The binder covers a surface of a glutaredoxin family protein from Marinomonas where helices and loops meet. The patch combines exposed hydrophobic side chains, several acidic groups and stretches of loop backbone available for hydrogen bonding.

The target sequence is MNKVVILYGTLGCHLCDIAKQEVVNVTKNRVIIESVDIADDLYLFEKYGTKIPVLEIYGTFLFWPFTSDQVDQALDNAAQVVNKPNRRYLR

The starting design, a 65-residue minibinder, is NMMEKAIKILRKIYRTLIEIIKKIGKKIGSKKLEKKAERKVQRIVKKRYRKLNKEYSKEREKEQQ

Predicted complex (target, then binder):
């Protein structure tokens, strides 16, 4: 199964376009990049309005500027944590 | 940064307008009119935000080198 990463941005955002190209170059076809327009949601707009582009990789958030190495490291870390299904030892 | 401040001000205005619309909608008892007003405000704010962020992105790119 391909991993899904989320790129938070908006229409006409130049840095968001640069960030997407960087992610594509690093990940090639190993991930599915889901683009989310924060202008469509008040909560996301309040949270990320001055910070886009923001890349989410399985709960890890990278804020622009970020590098290919940071993306690779976040993907490697996500592979190590993906199998954590047991929640019986809470609290 | 002047564009960053403008976006933060827009955030405050957006939140305040939505709160006012919800209060008026509750007082009138019309969820339909409330939602219509919210969509109009959202459309205006989105248009304004994208213009501000376009300029802000250019400034941030120059600051990075």
């Amino acid at each position: 199964m391909n991993k899904v990463v989320i790129l938070y941005g908006t229409l006409g955002c130049h840095l968001c376009d640069i960030a997407k190209q960087e992610v594509v170059n690093v990940t090639k076809n190993r991930v599915i990049i889901e683009s989310v327009d924060i202008a469509d949601d008040l909560y996301l707009f309040e949270k990320y309005g001055t910070k886009i582009p923001v890349l989410e990789i399985y709960g890890t958030f990278l804020f622009w500027p970020f590098t290919s190495d940071q993306v690779d490291q976040a993907l490697d870390n996500a592979a190590q944590v993906v199998n954590k299904p047991n929640r019986r030892y809470l609290r | 940064n002047m564009m960053e401040k403008a976006i933060k001000i827009l955030r405050k205005i957006y939140r305040t307008l939505i709160e006012i619309i919800k209060k008026i909608g509750k007082k009138i008892g019309s969820k339909k009119l409330e939602k219509k007003a919210e969509r109009k405000v959202q459309r205006i704010v989105k248009k304004r935000y994208r213009k501000l962020n376009k300029e802000y992105s250019k400034e941030r790119e120059k600051e990075q080198q």

The binder's first helix lies against the target's Leu42, Phe45, Glu46 and Thr50, while its second runs from Ala39 and Asp40 past Ile52 to Leu15, Trp64 and Pro65. All structures and effects described here come from computational prediction, and none is measured in the laboratory. Each step mutates the baseline, the best design up to that point.

The first step combines I7L, Y14R and R15E in the first helix and is predicted to be neutral. Leu7 moves from the target's Thr50 to Phe45 and Gly49, Arg14 only grazes Leu42 and Phe45, and Glu15 gives up the salt bridge to Glu46. The binder's Arg11 takes over that bridge, which may offset the losses. The baseline is unchanged.

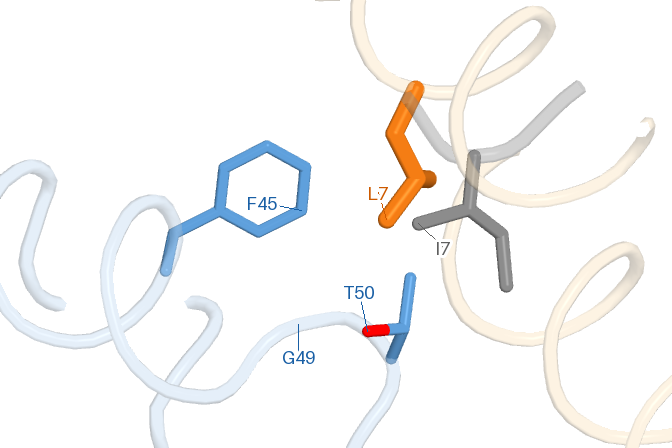
I7L beside the target's Phe45, Gly49 and Thr50, with the old side chain gray, the new one orange and target residues blue. Throughout, dashed lines are the polar contacts of just the one model drawn; only those that persist from model to model count as bonds in the text.

The pair R11I and S57N is predicted to stabilize the complex. Ile11 loses arginine's hydrogen bond to the backbone of the target's Glu46 but still rests on Phe45 and Glu46, and a compact hydrophobic side chain may suit the aromatic ring better. Asn57, in the second helix, touches the target's Leu15 as serine did. Their contributions cannot be separated, and both enter the baseline.

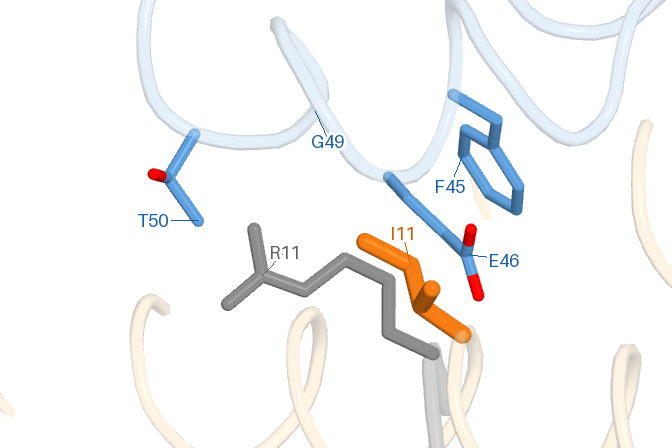
R11I with the target's Phe45, Glu46, Gly49 and Thr50.

With R15N and R60Y, the modelled interface deteriorates sharply. Asn15 reduces the salt bridge with the target's Glu46 to a hydrogen bond. Tyr60 reaches Trp64 on the target but abandons arginine's hydrogen bonds to the backbone of Lys51 and Ile52. Since the first step tolerates the loss of Arg15, position 60 is the likelier cause, although Arg11 is no longer there to compensate.

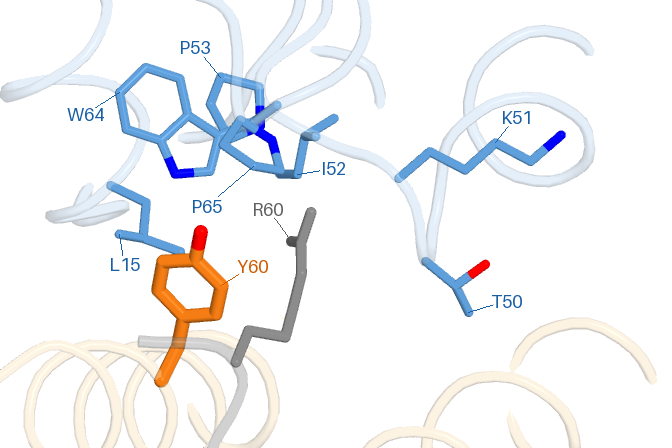
R60Y among the target's Leu15, Lys51, Ile52, Trp64 and their neighbours.

Adding T16I, N53L and Q64M gives a design expected to be a stronger binder. Leu53 keeps asparagine's contact with the target's Ile52 and adds Cys13, while Met64 extends from Pro65 onto Trp64. Both replace an amide with a hydrophobic group facing nonpolar partners, a plausible source of the gain. Position 16 stays off the interface, and the binder's Tyr56 gains a hydrogen bond to the backbone of the target's Thr50. All three mutations are carried forward.

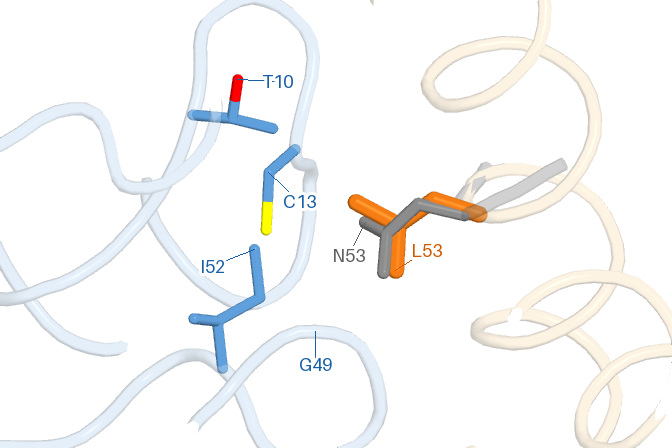
N53L with the target's Thr10, Cys13, Gly49 and Ile52.

The conservative mutations E19D and K26R leave the modelled interface essentially unchanged. These first-helix positions keep their charges and have no lasting contact with the target before or after, and neither mutation is kept.

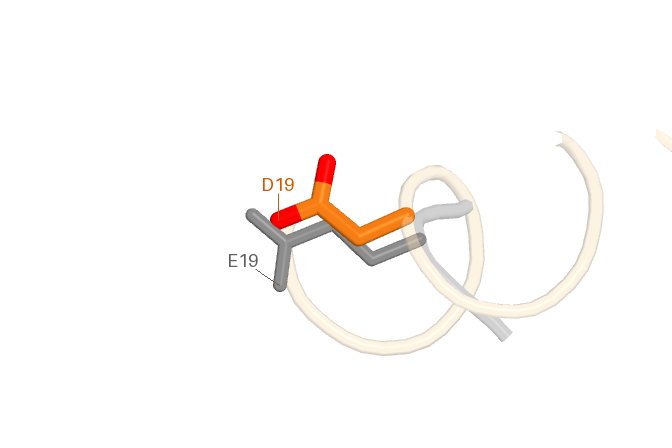
E19D, with no target residue near enough to draw.

K23A with K26R is likewise predicted to be neutral. Position 23 is also away from the target, so removing its charge costs no contact, and the baseline stands.

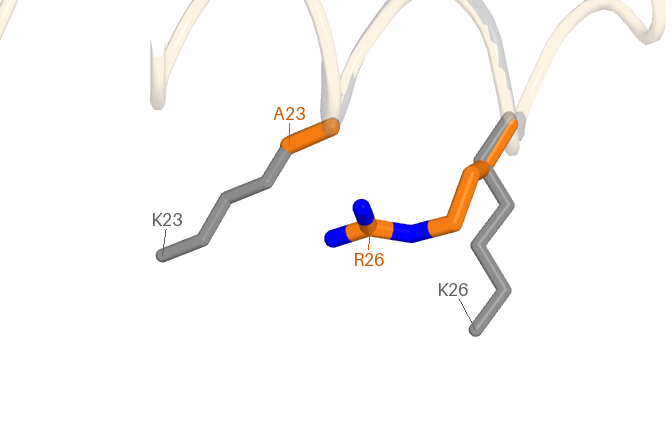
K23A and K26R, with no target residue within drawing range.

After Y56F and N57R in the second helix, the design is less likely to bind, by the model. Phe56 lacks the hydroxyl that can bond to the backbone of the target's Thr50, and it loses contact altogether. Arg57 leaves Leu15 for a hydrogen bond with His14, while the binder's Leu53 comes away from Cys13 and Ile52. The new bond apparently cannot repay this loosening.

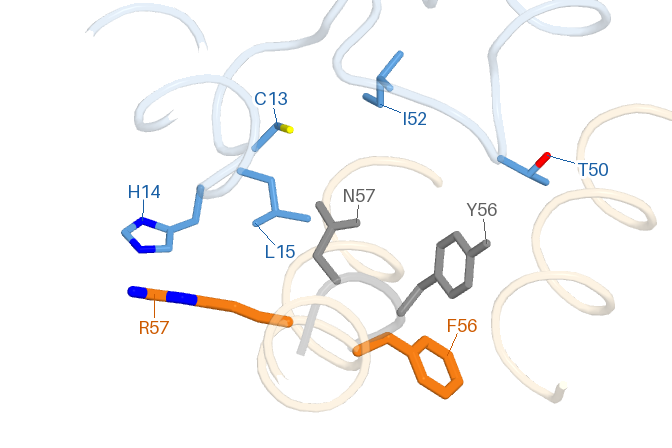
Y56F and N57R near the target's His14, Leu15, Thr50 and Ile52.

E34Q and V41L together are predicted to be beneficial. Neither second-helix position steadily touches the target in either form, so the contacts do not explain the gain. An effect on the binder's own fold is possible, and both mutations join the baseline.

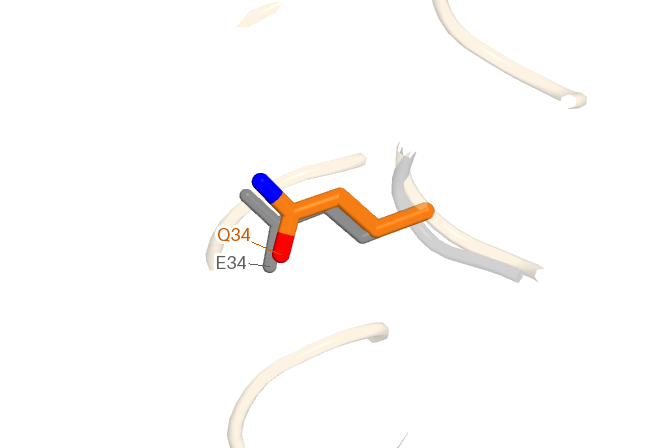
E34Q, with no target residue close enough to show.

The next step, K46P with E61D, is predicted to destabilize the complex. Pro46 still meets the target's Ala39 but loses lysine's salt bridge to Asp40, and proline tends to distort a helix. The shorter Asp61 only brushes His14 and Leu15, where glutamate lay against Leu15. Either change could be responsible.

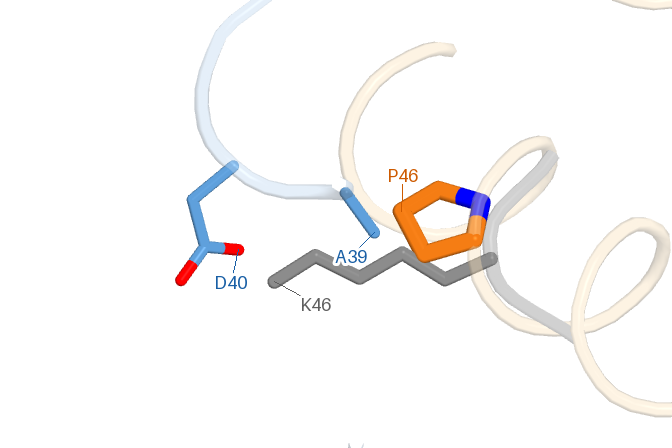
K46P facing the target's Ala39 and Asp40.

Pairing Y56F with N57T yields a design expected to be a much weaker binder. Phe56 again disengages from the target's Thr50, Thr57 shifts from Leu15 to His14, and the binder's Leu53 loses Cys13. The recurrence points toward the tyrosine hydroxyl, though position 57 changes both times.

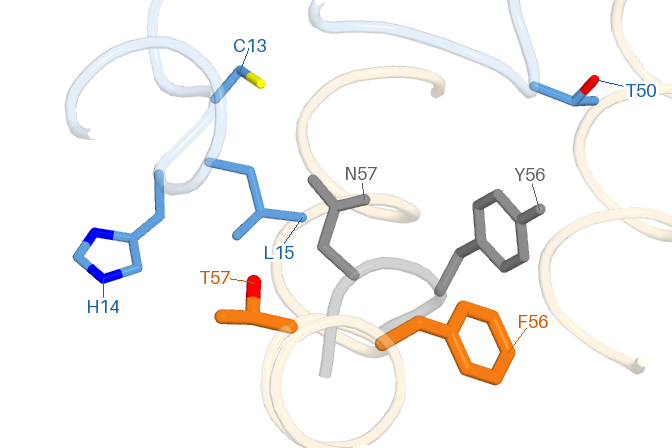
Y56F and N57T with the target's Cys13, His14, Leu15 and Thr50.

K46L and L53A are predicted to be strongly deleterious. Leu46 retains contact with the target's Ala39 but has no charge to pair with Asp40, and Ala53 is too short to reach Cys13 or Ile52. The step thus removes a salt bridge and a hydrophobic contact at once.

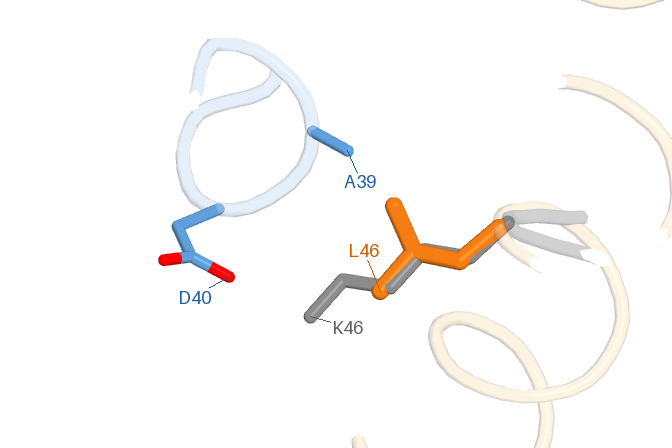
K46L next to the target's Ala39 and Asp40.

The modelled interface also deteriorates greatly under K46R, Y56I and N57F. Arg46 preserves the salt bridge to the target's Asp40, and Phe57 covers His14 and Leu15. Ile56, however, leaves Thr50, and the binder's Arg60 loses its bonds to the backbone of Lys51 and Ile52. The damage therefore seems to lie around positions 56 and 57.

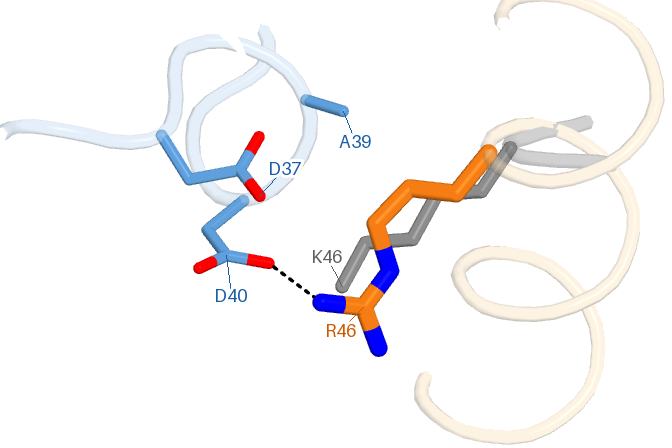
K46R with the target's Asp37, Ala39 and Asp40.

I11Y, Y56H and N57R make the design far less likely to bind, by the model. Tyr11 adds the target's Leu42 to its contacts, but the binder's Arg15 loses its salt bridge to Glu46. Arg57 again turns to His14, and His56, although polar, does not hold Thr50, perhaps because it lacks tyrosine's reach.

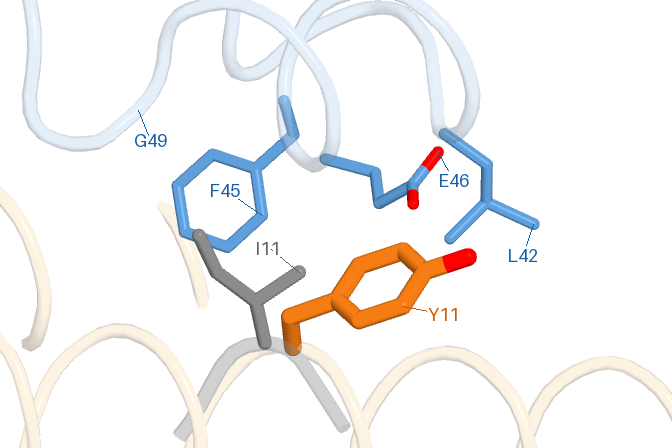
I11Y against the target's Leu42, Phe45, Glu46 and Gly49.

The combination of R50I and N57H is predicted to have little effect. Ile50 touches only the target's Gly12, giving up a salt bridge to Asp37 and hydrogen bonds to Thr10 and Leu11. His57 stays on Leu15 and gains a bond to the Ile52 backbone, possibly in compensation. The binder's Tyr56 also loses its hydrogen bond here, so that bond alone may not explain the tyrosine's apparent value. The baseline is retained.

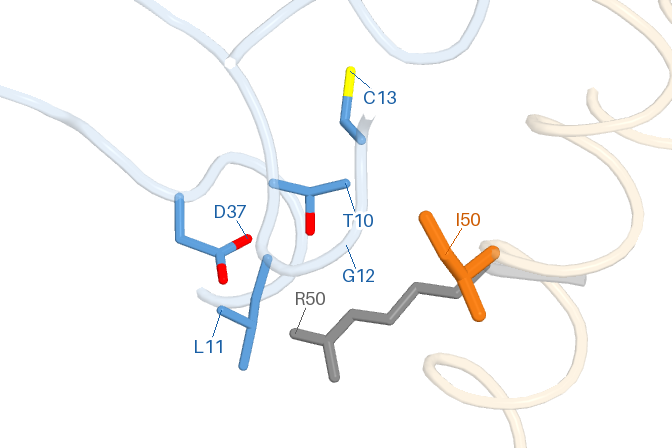
R50I beside the target's Thr10, Leu11, Gly12, Cys13 and Asp37.

Y49H with M64L is predicted to destabilize the complex severely. Tyr49 spans the target's Thr10, Phe45 and Gly49 and bonds to the Gly49 backbone, whereas the smaller histidine keeps only Phe45. Leu64 moves from Trp64 and Pro65 to Leu15. The whole binder shifts, suggesting that one or both of the original residues help fix its position.

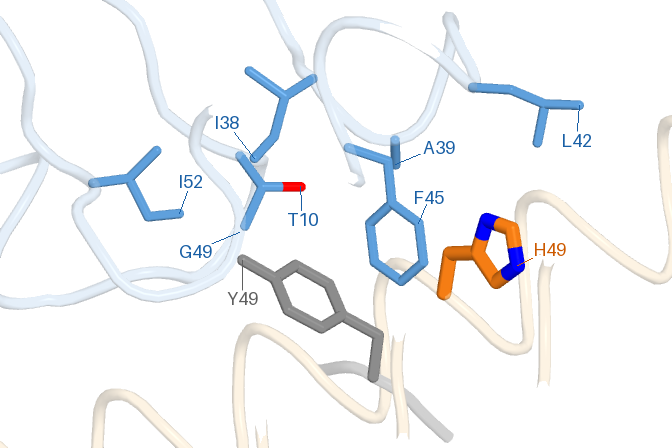
Y49H among the target's Thr10, Phe45, Gly49, Ile52 and nearby residues.

For I9L and Q42K, the predicted effect is negligible, and neither is adopted. Position 9 remains out of contact. Lys42 keeps one of glutamine's two backbone hydrogen bonds, to the target's Asp40, but its added charge forms no salt bridge.

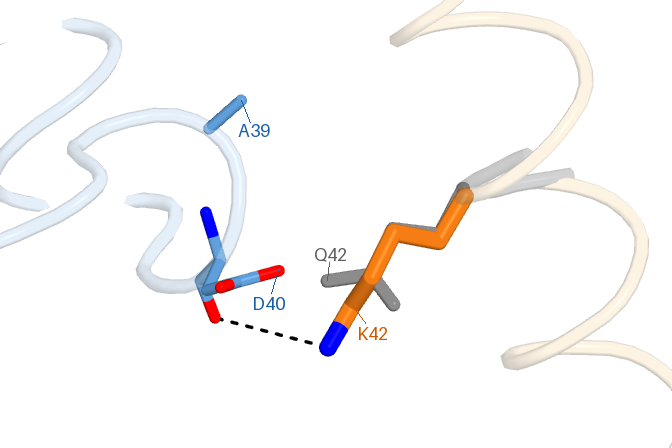
Q42K near the target's Ala39 and Asp40.

A design carrying Y49F and N57A is expected to be a far weaker binder. Without its hydroxyl, the ring at position 49 loses the bond to the target's Gly49 and settles against Ala39, Leu42 and Phe45. Ala57 scarcely reaches Cys13 and Leu15. As in the step with His49, the binder's Ile7 and Lys8 leave Thr50, which suggests that Tyr49 helps position the first helix too.

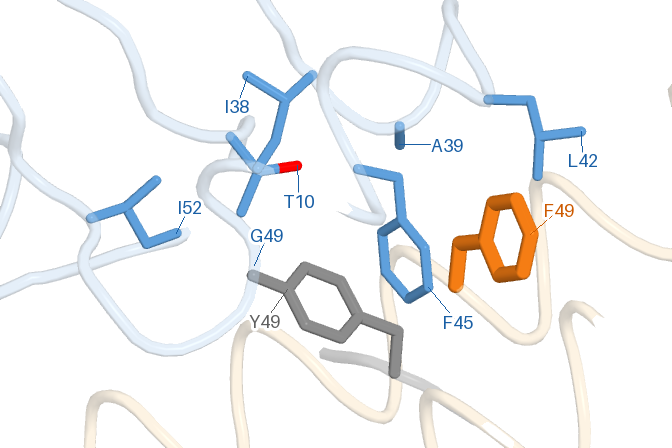
Y49F with the target's Ala39, Leu42, Phe45, Gly49 and surrounding residues.

V45I and L53A together are predicted to be highly deleterious. Ile45 meets the target's Phe45 just as valine does, while Ala53 again loses Cys13 and Ile52. With its partner mutation so conservative, the missing leucine is the more probable cause.

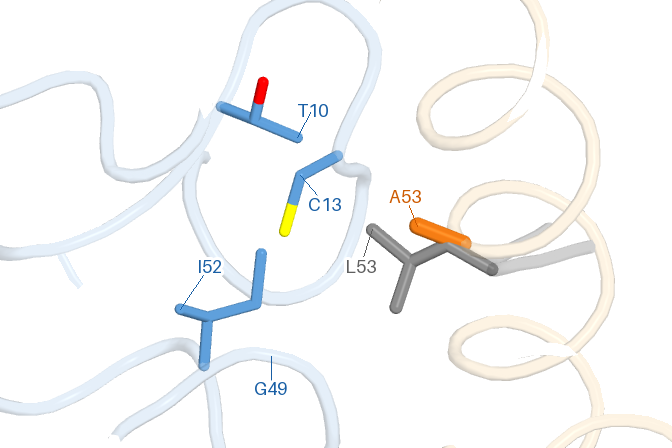
L53A with the target's Thr10, Cys13, Gly49 and Ile52.

With E4Q and K8L, the modelled interface neither improves nor deteriorates. Both first-helix positions still lie against the target's Thr50, which appears to need no charge from them, and the baseline holds.

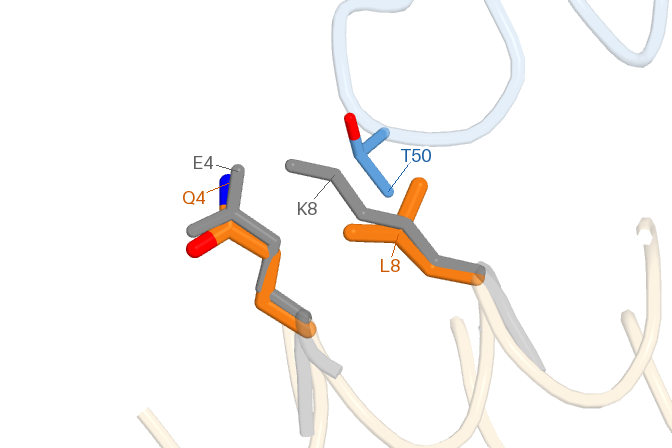
E4Q and K8L beside the target's Thr50.

The best design carries R11I, T16I, E34Q, V41L, N53L, S57N and Q64M. Its interface is predicted with confidence, and by the model it is far more likely to bind than the starting design.

Its sequence is NMMEKAIKILIKIYRILIEIIKKIGKKIGSKKLQKKAERKLQRIVKKRYRKLLKEYNKEREKEMQ

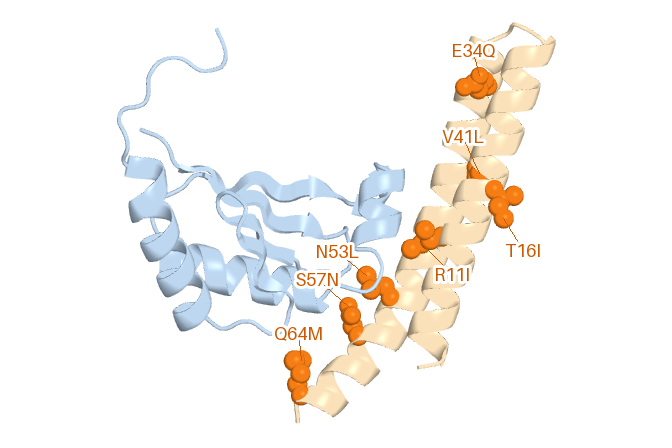
The final complex, with the target pale blue, the binder pale orange and side chains that differ from the start as orange spheres.

The predictions favor a binder whose second helix combines hydrophobic packing with hydrogen bonds to the target's loop from Gly49 to Ile52. The interface appears to rest on tyrosines at binder positions 49 and 56, a hydrophobic side chain of leucine's size at 53 against Cys13 and Ile52, and an arginine at 60 that reaches the loop backbone. The favored design also places Ile11 on the target's Phe45, Met64 on Trp64 and Pro65, and a positive charge at 46 opposite Asp40, with a residue at 57 that stays on Leu15. Binder positions 4, 8, 14, 15, 42 and 50 seem more tolerant. The predictions argue against replacing either of those tyrosines, even with phenylalanine, shortening Leu53, exchanging Arg60 for an aromatic residue or putting proline at 46. Because every step changes several residues, these preferences remain inferences, best supported at positions 49, 53 and 56, where the pattern repeats.